# Mutations in a minibinder against a bacterial four-helix bundle protein

The target is a bacterial four-helix bundle protein.

Target sequence: MKSISKIIAETKFKNRPKNISREFQAYGVYLAESLQDTKHYSLYIKLAKGVDRKILEEALNFTKGYYEAKNKAKIFMWKLAQLKKEK

Starting binder sequence: SPDYFAAFFRAADEPNLRSQIRAFKRLTRRAERELRRSTEPAERNYLEPAIILLKVLVEMIEEDLADQ

Computed backbone of the complex, before any changes:
């Protein structure tokens, strides 16, 4: 019998890029999965490539108090935008 | 006031870079028009960071298109 976490991973990550060869690609995949927004891997990979990692991590950490998948990604994007404005 | 982040994720759903960038640019122009009309601080505090993020994404997509 497959574990529940393995079944969830196989279903949840079906859109995951097959060729992850760069560090920013791996981080972008990590963001998408942490935010439960696996429809938009390419978006998070673009952000991982073009946005300062400390800013991305701060925005992600801000979302840890929010558990709804749709709200989590929206909260991340709002916080990321606030952090970019402060520059 | 419109939910620009719902529109943002809809633009991110576009099937290719050219349609994505058109959708993000359209959303940016709408947000800029609404900011110019706005006198409410809460609305301005929402729109300003949204516009900054949209412009960053447009720039990244333009760079990706130039690399094709």
């Amino acid at each position: 019998m497959k574990s529940i976490s393995k079944i969830i991973a196989e279903t949840k990550f079906k859109n995951r890029p097959k060729n992850i060869s760069r560090e920013f690609q791996a981080y972008g995949v990590y963001l998408a999965e942490s935010l439960q927004d696996t429809k938009h891997y390419s978006l998070y990979i673009k952000l991982a490539k073009g946005v300062d990692r400390k800013i991305l991590e701060e925005a992600l950490n801000f979302t840890k108090g929010y558990y709804e998948a749709k709200n989590k990604a929206k909260i991340f994007m709002w916080k990321l935008a606030q952090l970019k404005k402060e520059k | 006031s419109p939910d620009y982040f719902a529109a943002f994720f809809r633009a991110a759903d576009e099937p290719n870079l050219r349609s994505q960038i058109r959708a993000f640019k359209r959303l940016t122009r709408r947000a800029e028009r609404e900011l110019r009309r706005s006198t409410e601080p809460a609305e301005r505090n929402y729109l300003e960071p949204a516009i900054i993020l949209l412009k960053v994404l447009v720039e990244m997509i333009e760079e990706d298109l130039a690399d094709q």

All structures and outcomes described here are computed predictions, not laboratory measurements.

## 1. Leu53 to Asp

Leu53, in the binder's third helix, rests against the target's Met77, Leu80 and Ala81. In this model, mutating it to Asp appears to weaken binding, so the starting design remains the baseline. The mutant cannot be placed reliably on the target, probably because burying a carboxylate against nonpolar side chains is costly.

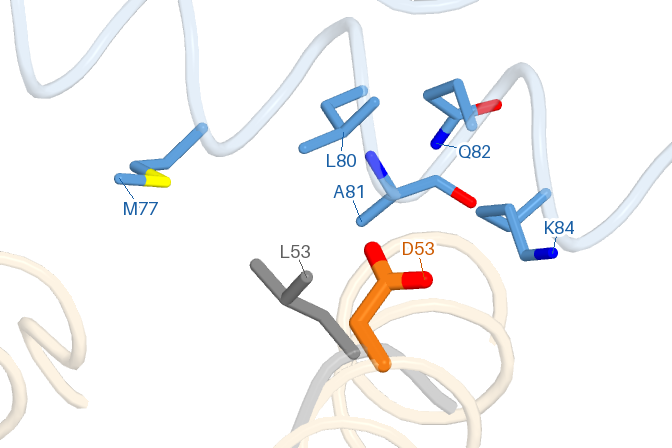
Leu53 to Asp overlaid on the baseline pose near target Met77, Leu80 and Ala81, with the old side chain gray, the new one orange and target residues blue. Throughout, dashed lines are the polar contacts of just the one model drawn; some don't hold up in repeat predictions, and the text doesn't count them.

## 2. Phe5 to Val

Phe5, in the binder's first helix, contacts the target's Lys74, Met77 and Trp78. The sequence containing Val5 is predicted to bind more loosely and is set aside. Its binding geometry is uncertain, but valine is plausibly too short to cover the surface that the ring spans.

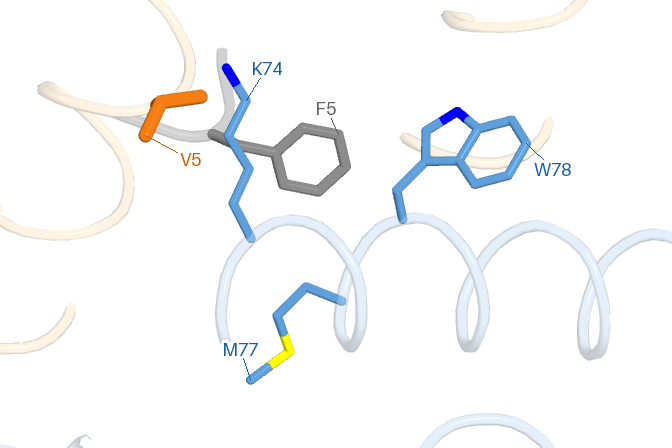
Phe5 to Val on the baseline pose, beside target Lys74, Met77 and Trp78.

## 3. Leu53 to Glu

Glu replaces the binder's Leu53, which meets target Met77, Leu80 and Ala81. With this mutation, the binder likely ranks below the baseline, and leucine stays. No dependable complex emerges. Glutamate is longer than aspartate yet also loses, suggesting that charge is the difficulty.

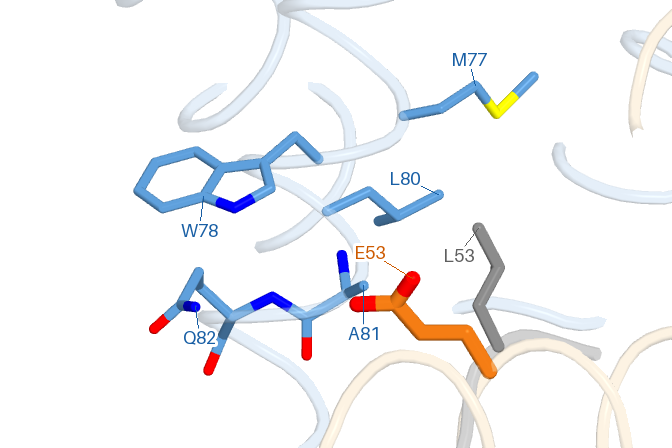
Leu53 to Glu on the baseline pose, near target Met77, Leu80 and Ala81.

## 4. Phe8 to Ile and Ile52 to Leu

The binder's Phe8, in the first helix, touches target Leu43 and Met77, while its Ile52, in the third, touches target Lys85. Modelled together, Ile8 and Leu52 appear to impair binding, and neither is kept. The pose is unresolved. Both mutations preserve hydrophobicity, so shape may matter, but their effects cannot be separated.

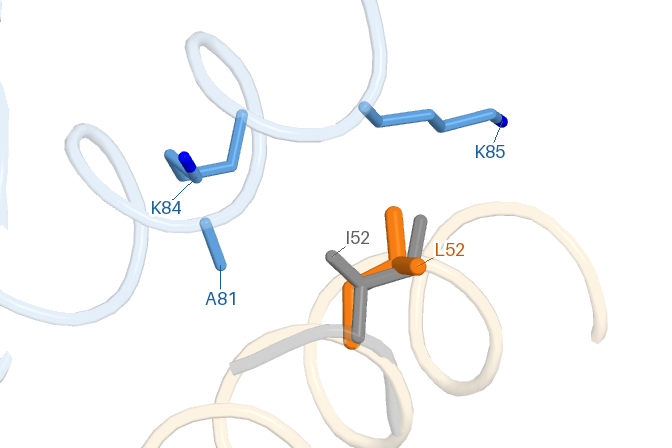
Ile52 to Leu on the baseline pose, beside target Ala81, Lys84 and Lys85.

## 5. Asp13 to Trp

Asp13, in the binder's first helix, forms a salt bridge with target Lys39 and lies against target His40, to which it hydrogen bonds. The Trp13 sequence is expected to bind less tightly and is dropped. Its contacts are uncertain, although a bulky, neutral indole presumably cannot replace the carboxylate's polar interactions.

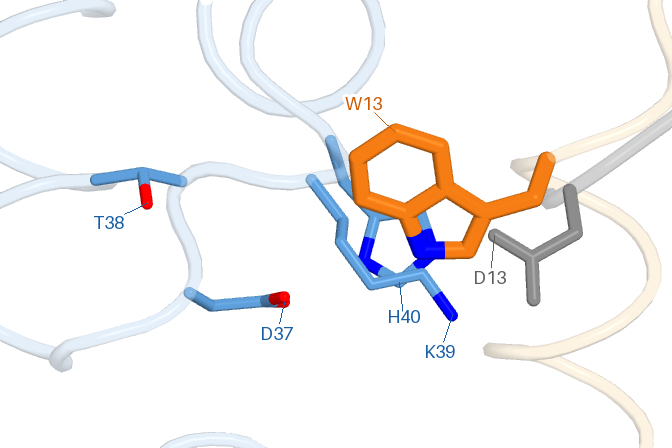
Asp13 to Trp on the baseline pose, near target Lys39 and His40.

## 6. Ile61 to Lys

Ile61, in the binder's third helix, leans on target Lys46. With Lys here, the binder likely falls below the baseline, which stands. The model finds no convincing arrangement, perhaps because the new positive charge repels the target's lysine.

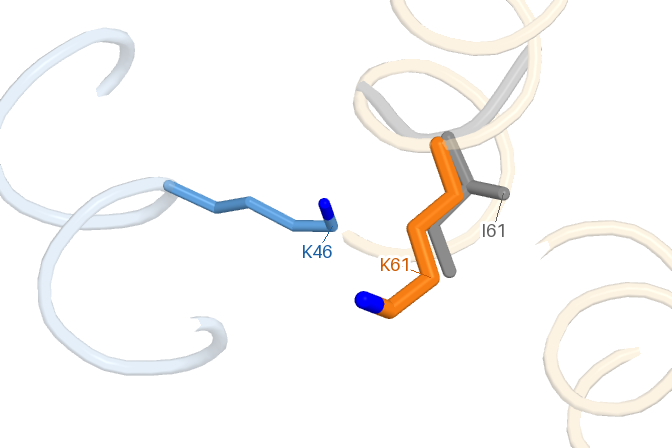
Ile61 to Lys on the baseline pose, beside target Lys46.

## 7. Asn45 to Val and Ile52 to Tyr

In the binder's third helix, Asn45 makes a backbone hydrogen bond to target Gln82, and Ile52 contacts target Lys85. In this model, Val45 with Tyr52 appears to make a poorer binder, so both are discarded. No new contacts can be assigned. Valine's modest helix propensity or tyrosine's bulk could be responsible.

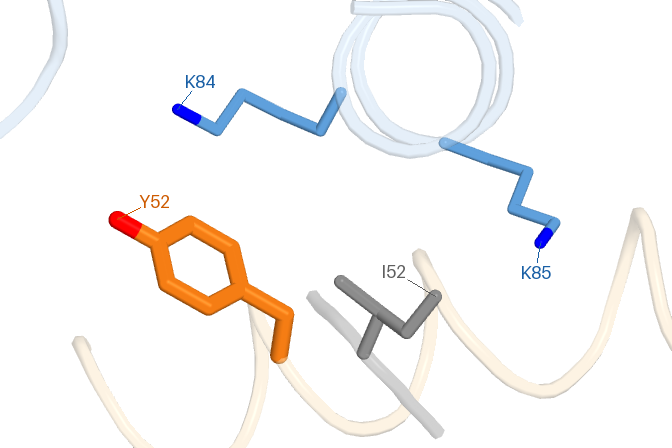
Ile52 to Tyr, with target Lys84 and Lys85.

## 8. Phe9 to Asn

Phe9, in the binder's first helix, sits among target His40, Ala73, Lys74 and Met77. The sequence containing Asn9 is computed to bind more loosely, and phenylalanine remains. The complex is poorly defined, plausibly because a small polar amide cannot fill the ring's space.

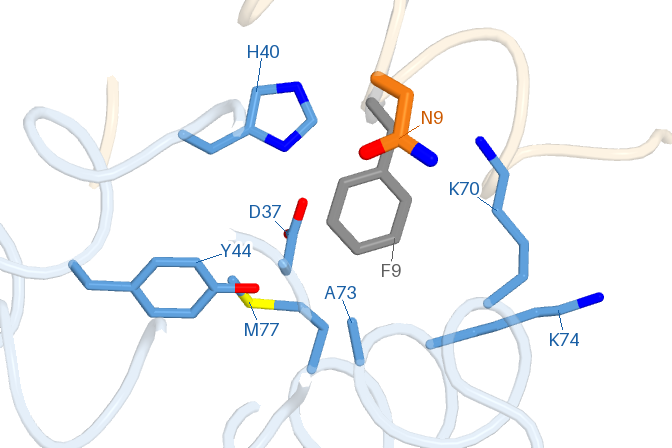
Phe9 to Asn on the baseline pose, among target His40, Ala73, Lys74 and Met77.

## 9. Leu53 to Ala and Ile61 to Trp

This mutant shortens the binder's Leu53, which meets target Met77, Leu80 and Ala81, and enlarges its Ile61, which meets target Lys46. It likely ranks below the baseline and is not retained. Its placement is unreliable. Lost nonpolar contact at position 53 is a reasonable explanation, though the tryptophan may contribute.

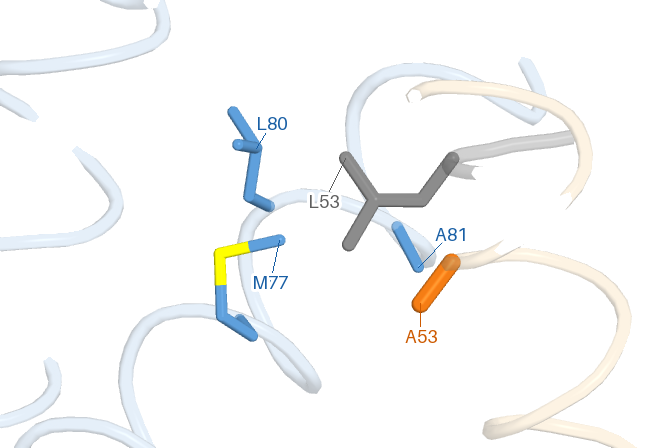
Leu53 to Ala, with target Met77, Leu80 and Ala81.

## 10. Phe9 to Arg and Leu17 to Asp

The binder's Phe9 contacts target His40, Ala73, Lys74 and Met77, whereas its Leu17, in the second helix, only grazes target Lys46. In the model, Arg9 with Asp17 appears to reduce binding, leaving the baseline unchanged. No clear pose results. Losing the ring may hurt, as with Asn9, but neither mutation is tested alone.

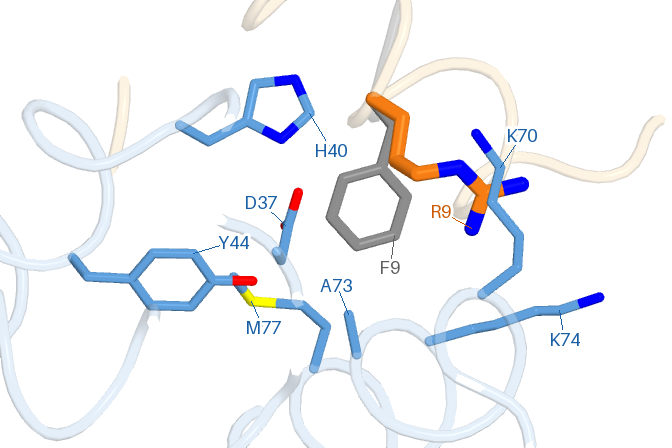
Phe9 to Arg on the baseline pose, among target His40, Ala73, Lys74 and Met77.

## 11. Met60 to Ile

Met60, in the binder's third helix, lies over target Lys46 and Gly50. The sequence containing Ile60 is predicted to bind far more tightly and becomes the baseline.

Isoleucine keeps the same partners, but contacts shift elsewhere. Binder Ala12 now reaches target Leu43, and binder Asp64 moves its salt bridge from target Lys46 to Lys49. Binder Asn45 loses its hydrogen bond to target Gln82, and binder Leu57 leaves target Leu47. A compact, less flexible side chain may seat better over the glycine, although the contacts alone do not explain so large a gain.

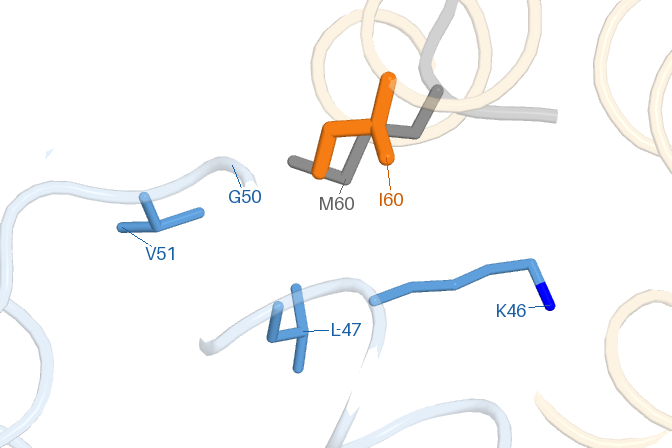
Met60 to Ile, with target Lys46, Leu47, Gly50 and Val51.

## 12. Ala12 to Gln

Ala12, in the binder's first helix, touches target Leu43 in the new baseline. With Gln here, the binder likely ranks far below that baseline, so alanine stays. The mutant has no well-defined pose, which suggests little room for a longer, polar side chain.

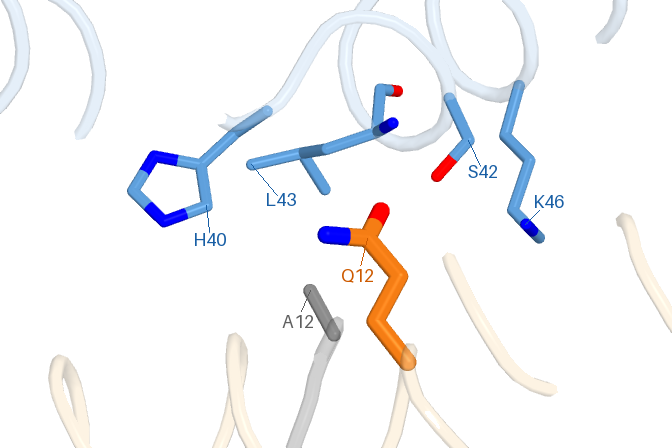
Ala12 to Gln, with target His40, Ser42, Leu43 and Lys46.

## 13. Ile61 to Val

Valine removes one carbon from the binder's Ile61, which contacts target Lys46. In this model, the mutation appears to leave binding far worse, and it is rejected. Val61 still meets that lysine, and binder Leu57 regains target Leu47. Shorter reach may matter, but the contacts do not account for the drop.

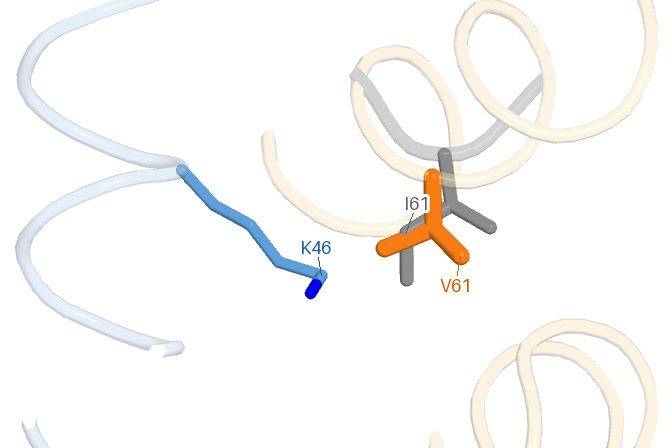
Ile61 to Val, with target Lys46.

## 14. Ile52 to Val

The binder's Ile52 now lies against target Lys84 and Lys85. The sequence containing Val52 is expected to bind more tightly, and the mutation joins Ile60 in the baseline. Valine touches the same lysines and may fit beside them with less crowding. That reading agrees with the losses of the Leu52 and Tyr52 mutants, although each carries a second mutation.

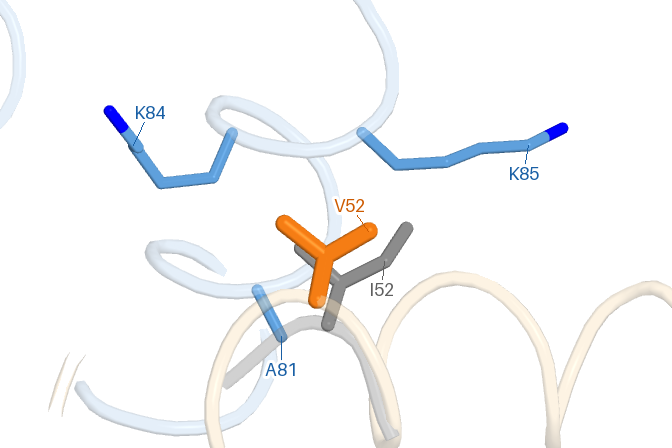
Ile52 to Val, with target Ala81, Lys84 and Lys85.

## 15. Pro49 to Trp

Pro49, in the binder's third helix, nestles against target Ala81, Gln82 and Lys85. With Trp in its place, the binder likely ranks far below the baseline, and proline is retained. The model cannot settle on a complex, possibly because the helices approach too closely here to admit an indole.

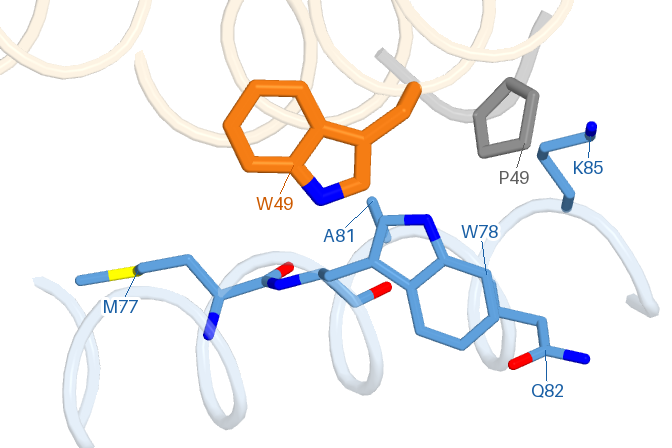
Pro49 to Trp, with target Ala81, Gln82 and Lys85.

## 16. Leu57 to Trp

Leu57, in the binder's third helix, touches target Leu43. As modelled, mutation to Trp appears to weaken binding greatly and is not adopted. Trp57 reaches target Leu43, Lys46 and Leu47, but the binder's Phe9, Ala12 and Leu53 lose contact with target Lys74, Leu43 and Leu80, respectively. The large ring seems to gain local contact by wedging the wider interface apart.

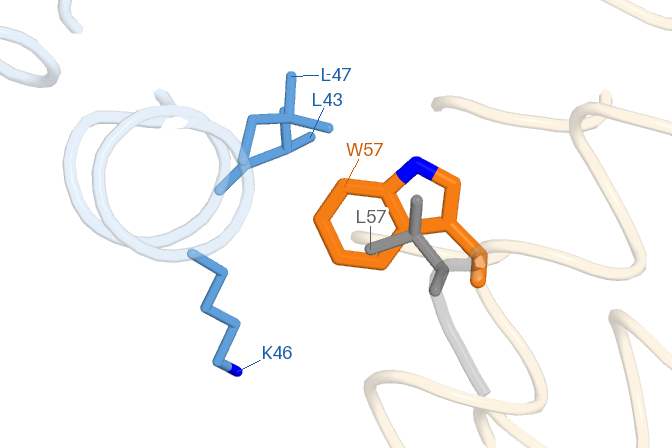
Leu57 to Trp, with target Leu43, Lys46 and Leu47.

## 17. Ile61 to Tyr

Tyr replaces the binder's Ile61, which rests on target Lys46. This sequence is predicted to bind more tightly and becomes the baseline.

Tyr61 contacts target Leu43 as well as Lys46. Binder Ile60 gains target Leu47, and binder Asp64 lies against target Lys46 and restores their salt bridge, while the binder's Phe8 and Leu57 release target Leu43. An uncharged ring with longer reach may suit this site better than short valine or positive lysine. The earlier Trp61 is no clean comparison, since it comes with Ala53.

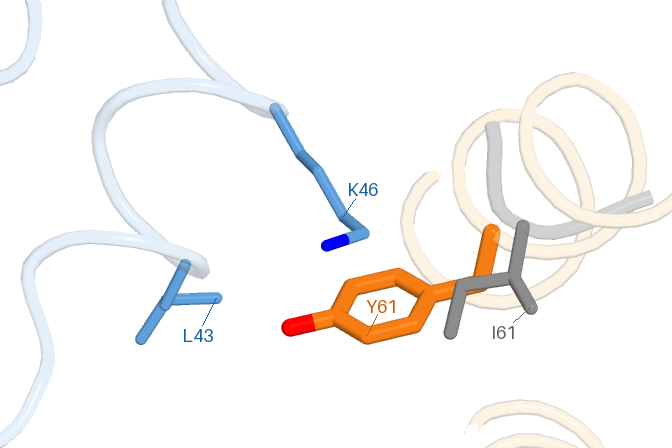
Ile61 to Tyr, with target Leu43 and Lys46.

## 18. Phe5 to Asp

The binder's Phe5 now covers target Lys74, Met77, Trp78 and Ala81. With Asp here, the binder likely ranks far below the baseline, which is kept. No trustworthy pose is found. Together with Val5, this suggests a need for broad nonpolar contact, which a possible pairing with target Lys74 cannot replace.

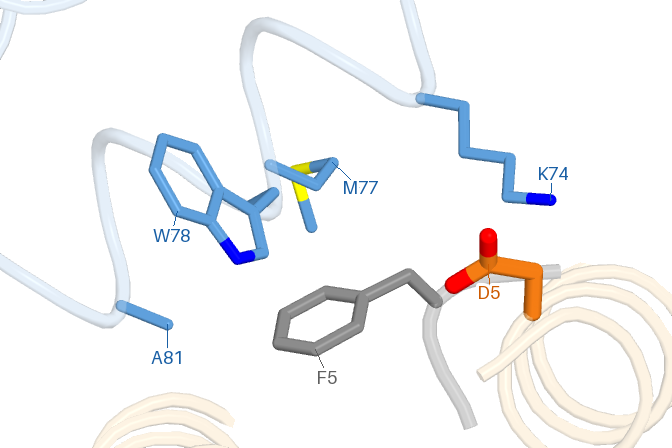
Phe5 to Asp on the baseline pose, near target Lys74, Met77, Trp78 and Ala81.

## 19. Phe8 to Leu and Asp67 to Asn

The binder's Phe8 touches target Met77, and its Asp67, at the end of the third helix, forms a salt bridge with target Lys49. In this model, Leu8 with Asn67 appears to improve binding, and both are kept. Leu8 maintains the methionine contact, while Asn67 only brushes the lysine. Leucine may fit better now that binder Tyr61 covers target Leu43, but the contacts do not explain the gain, and neither mutation can be credited alone.

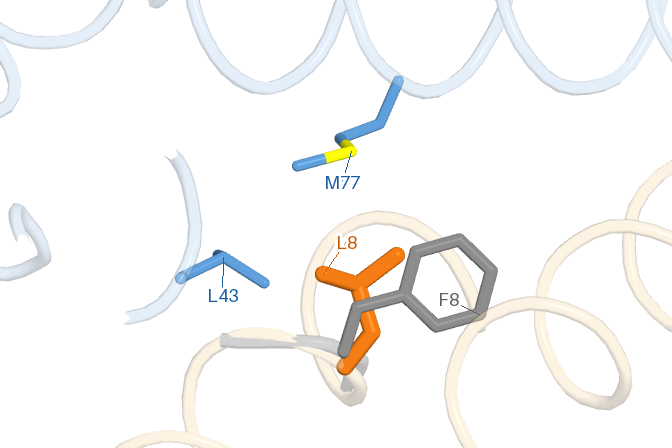
Phe8 to Leu, with target Leu43 and Met77.

## The resulting design and the target's preferences

The best design combines Phe8 to Leu, Ile52 to Val, Met60 to Ile, Ile61 to Tyr and Asp67 to Asn. It is predicted to bind far better than the start, and its interface is modelled with confidence.

Final binder sequence: SPDYFAALFRAADEPNLRSQIRAFKRLTRRAERELRRSTEPAERNYLEPAIVLLKVLVEIYEEDLANQ

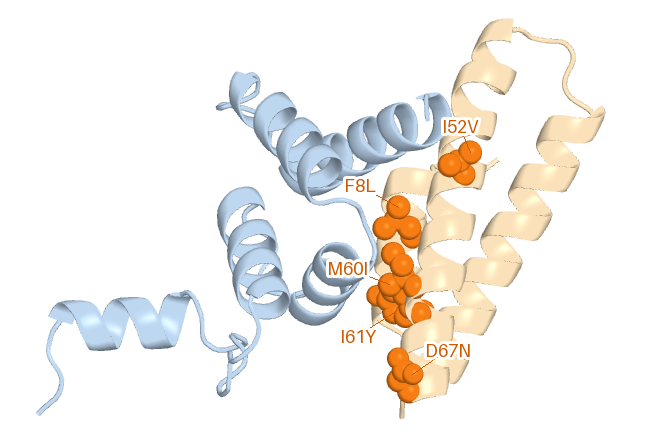
The final complex, with the target pale blue, the binder pale orange and side chains that differ from the start as orange spheres.

The predictions favor a hydrophobic core around target Met77, built from aromatic rings at binder positions 5 and 9 and leucine at 53, with leucine accepted at 8. Near target Leu43, Lys46 and Gly50, they favor a branched isoleucine at binder position 60 and a tyrosine at 61. Compact side chains suit binder positions 12, 49 and 52.

Around this core, the binder's Asp3, Glu48 and Asp64 pair with target lysines, and its Asp13 hydrogen bonds to target His40, although of these acids only Asp13 is tested by mutation. The predictions disfavor negative charge at binder position 53, small or polar replacements at 5 and 9, lysine or valine at 61, and added bulk at 12, 13, 49 and 57.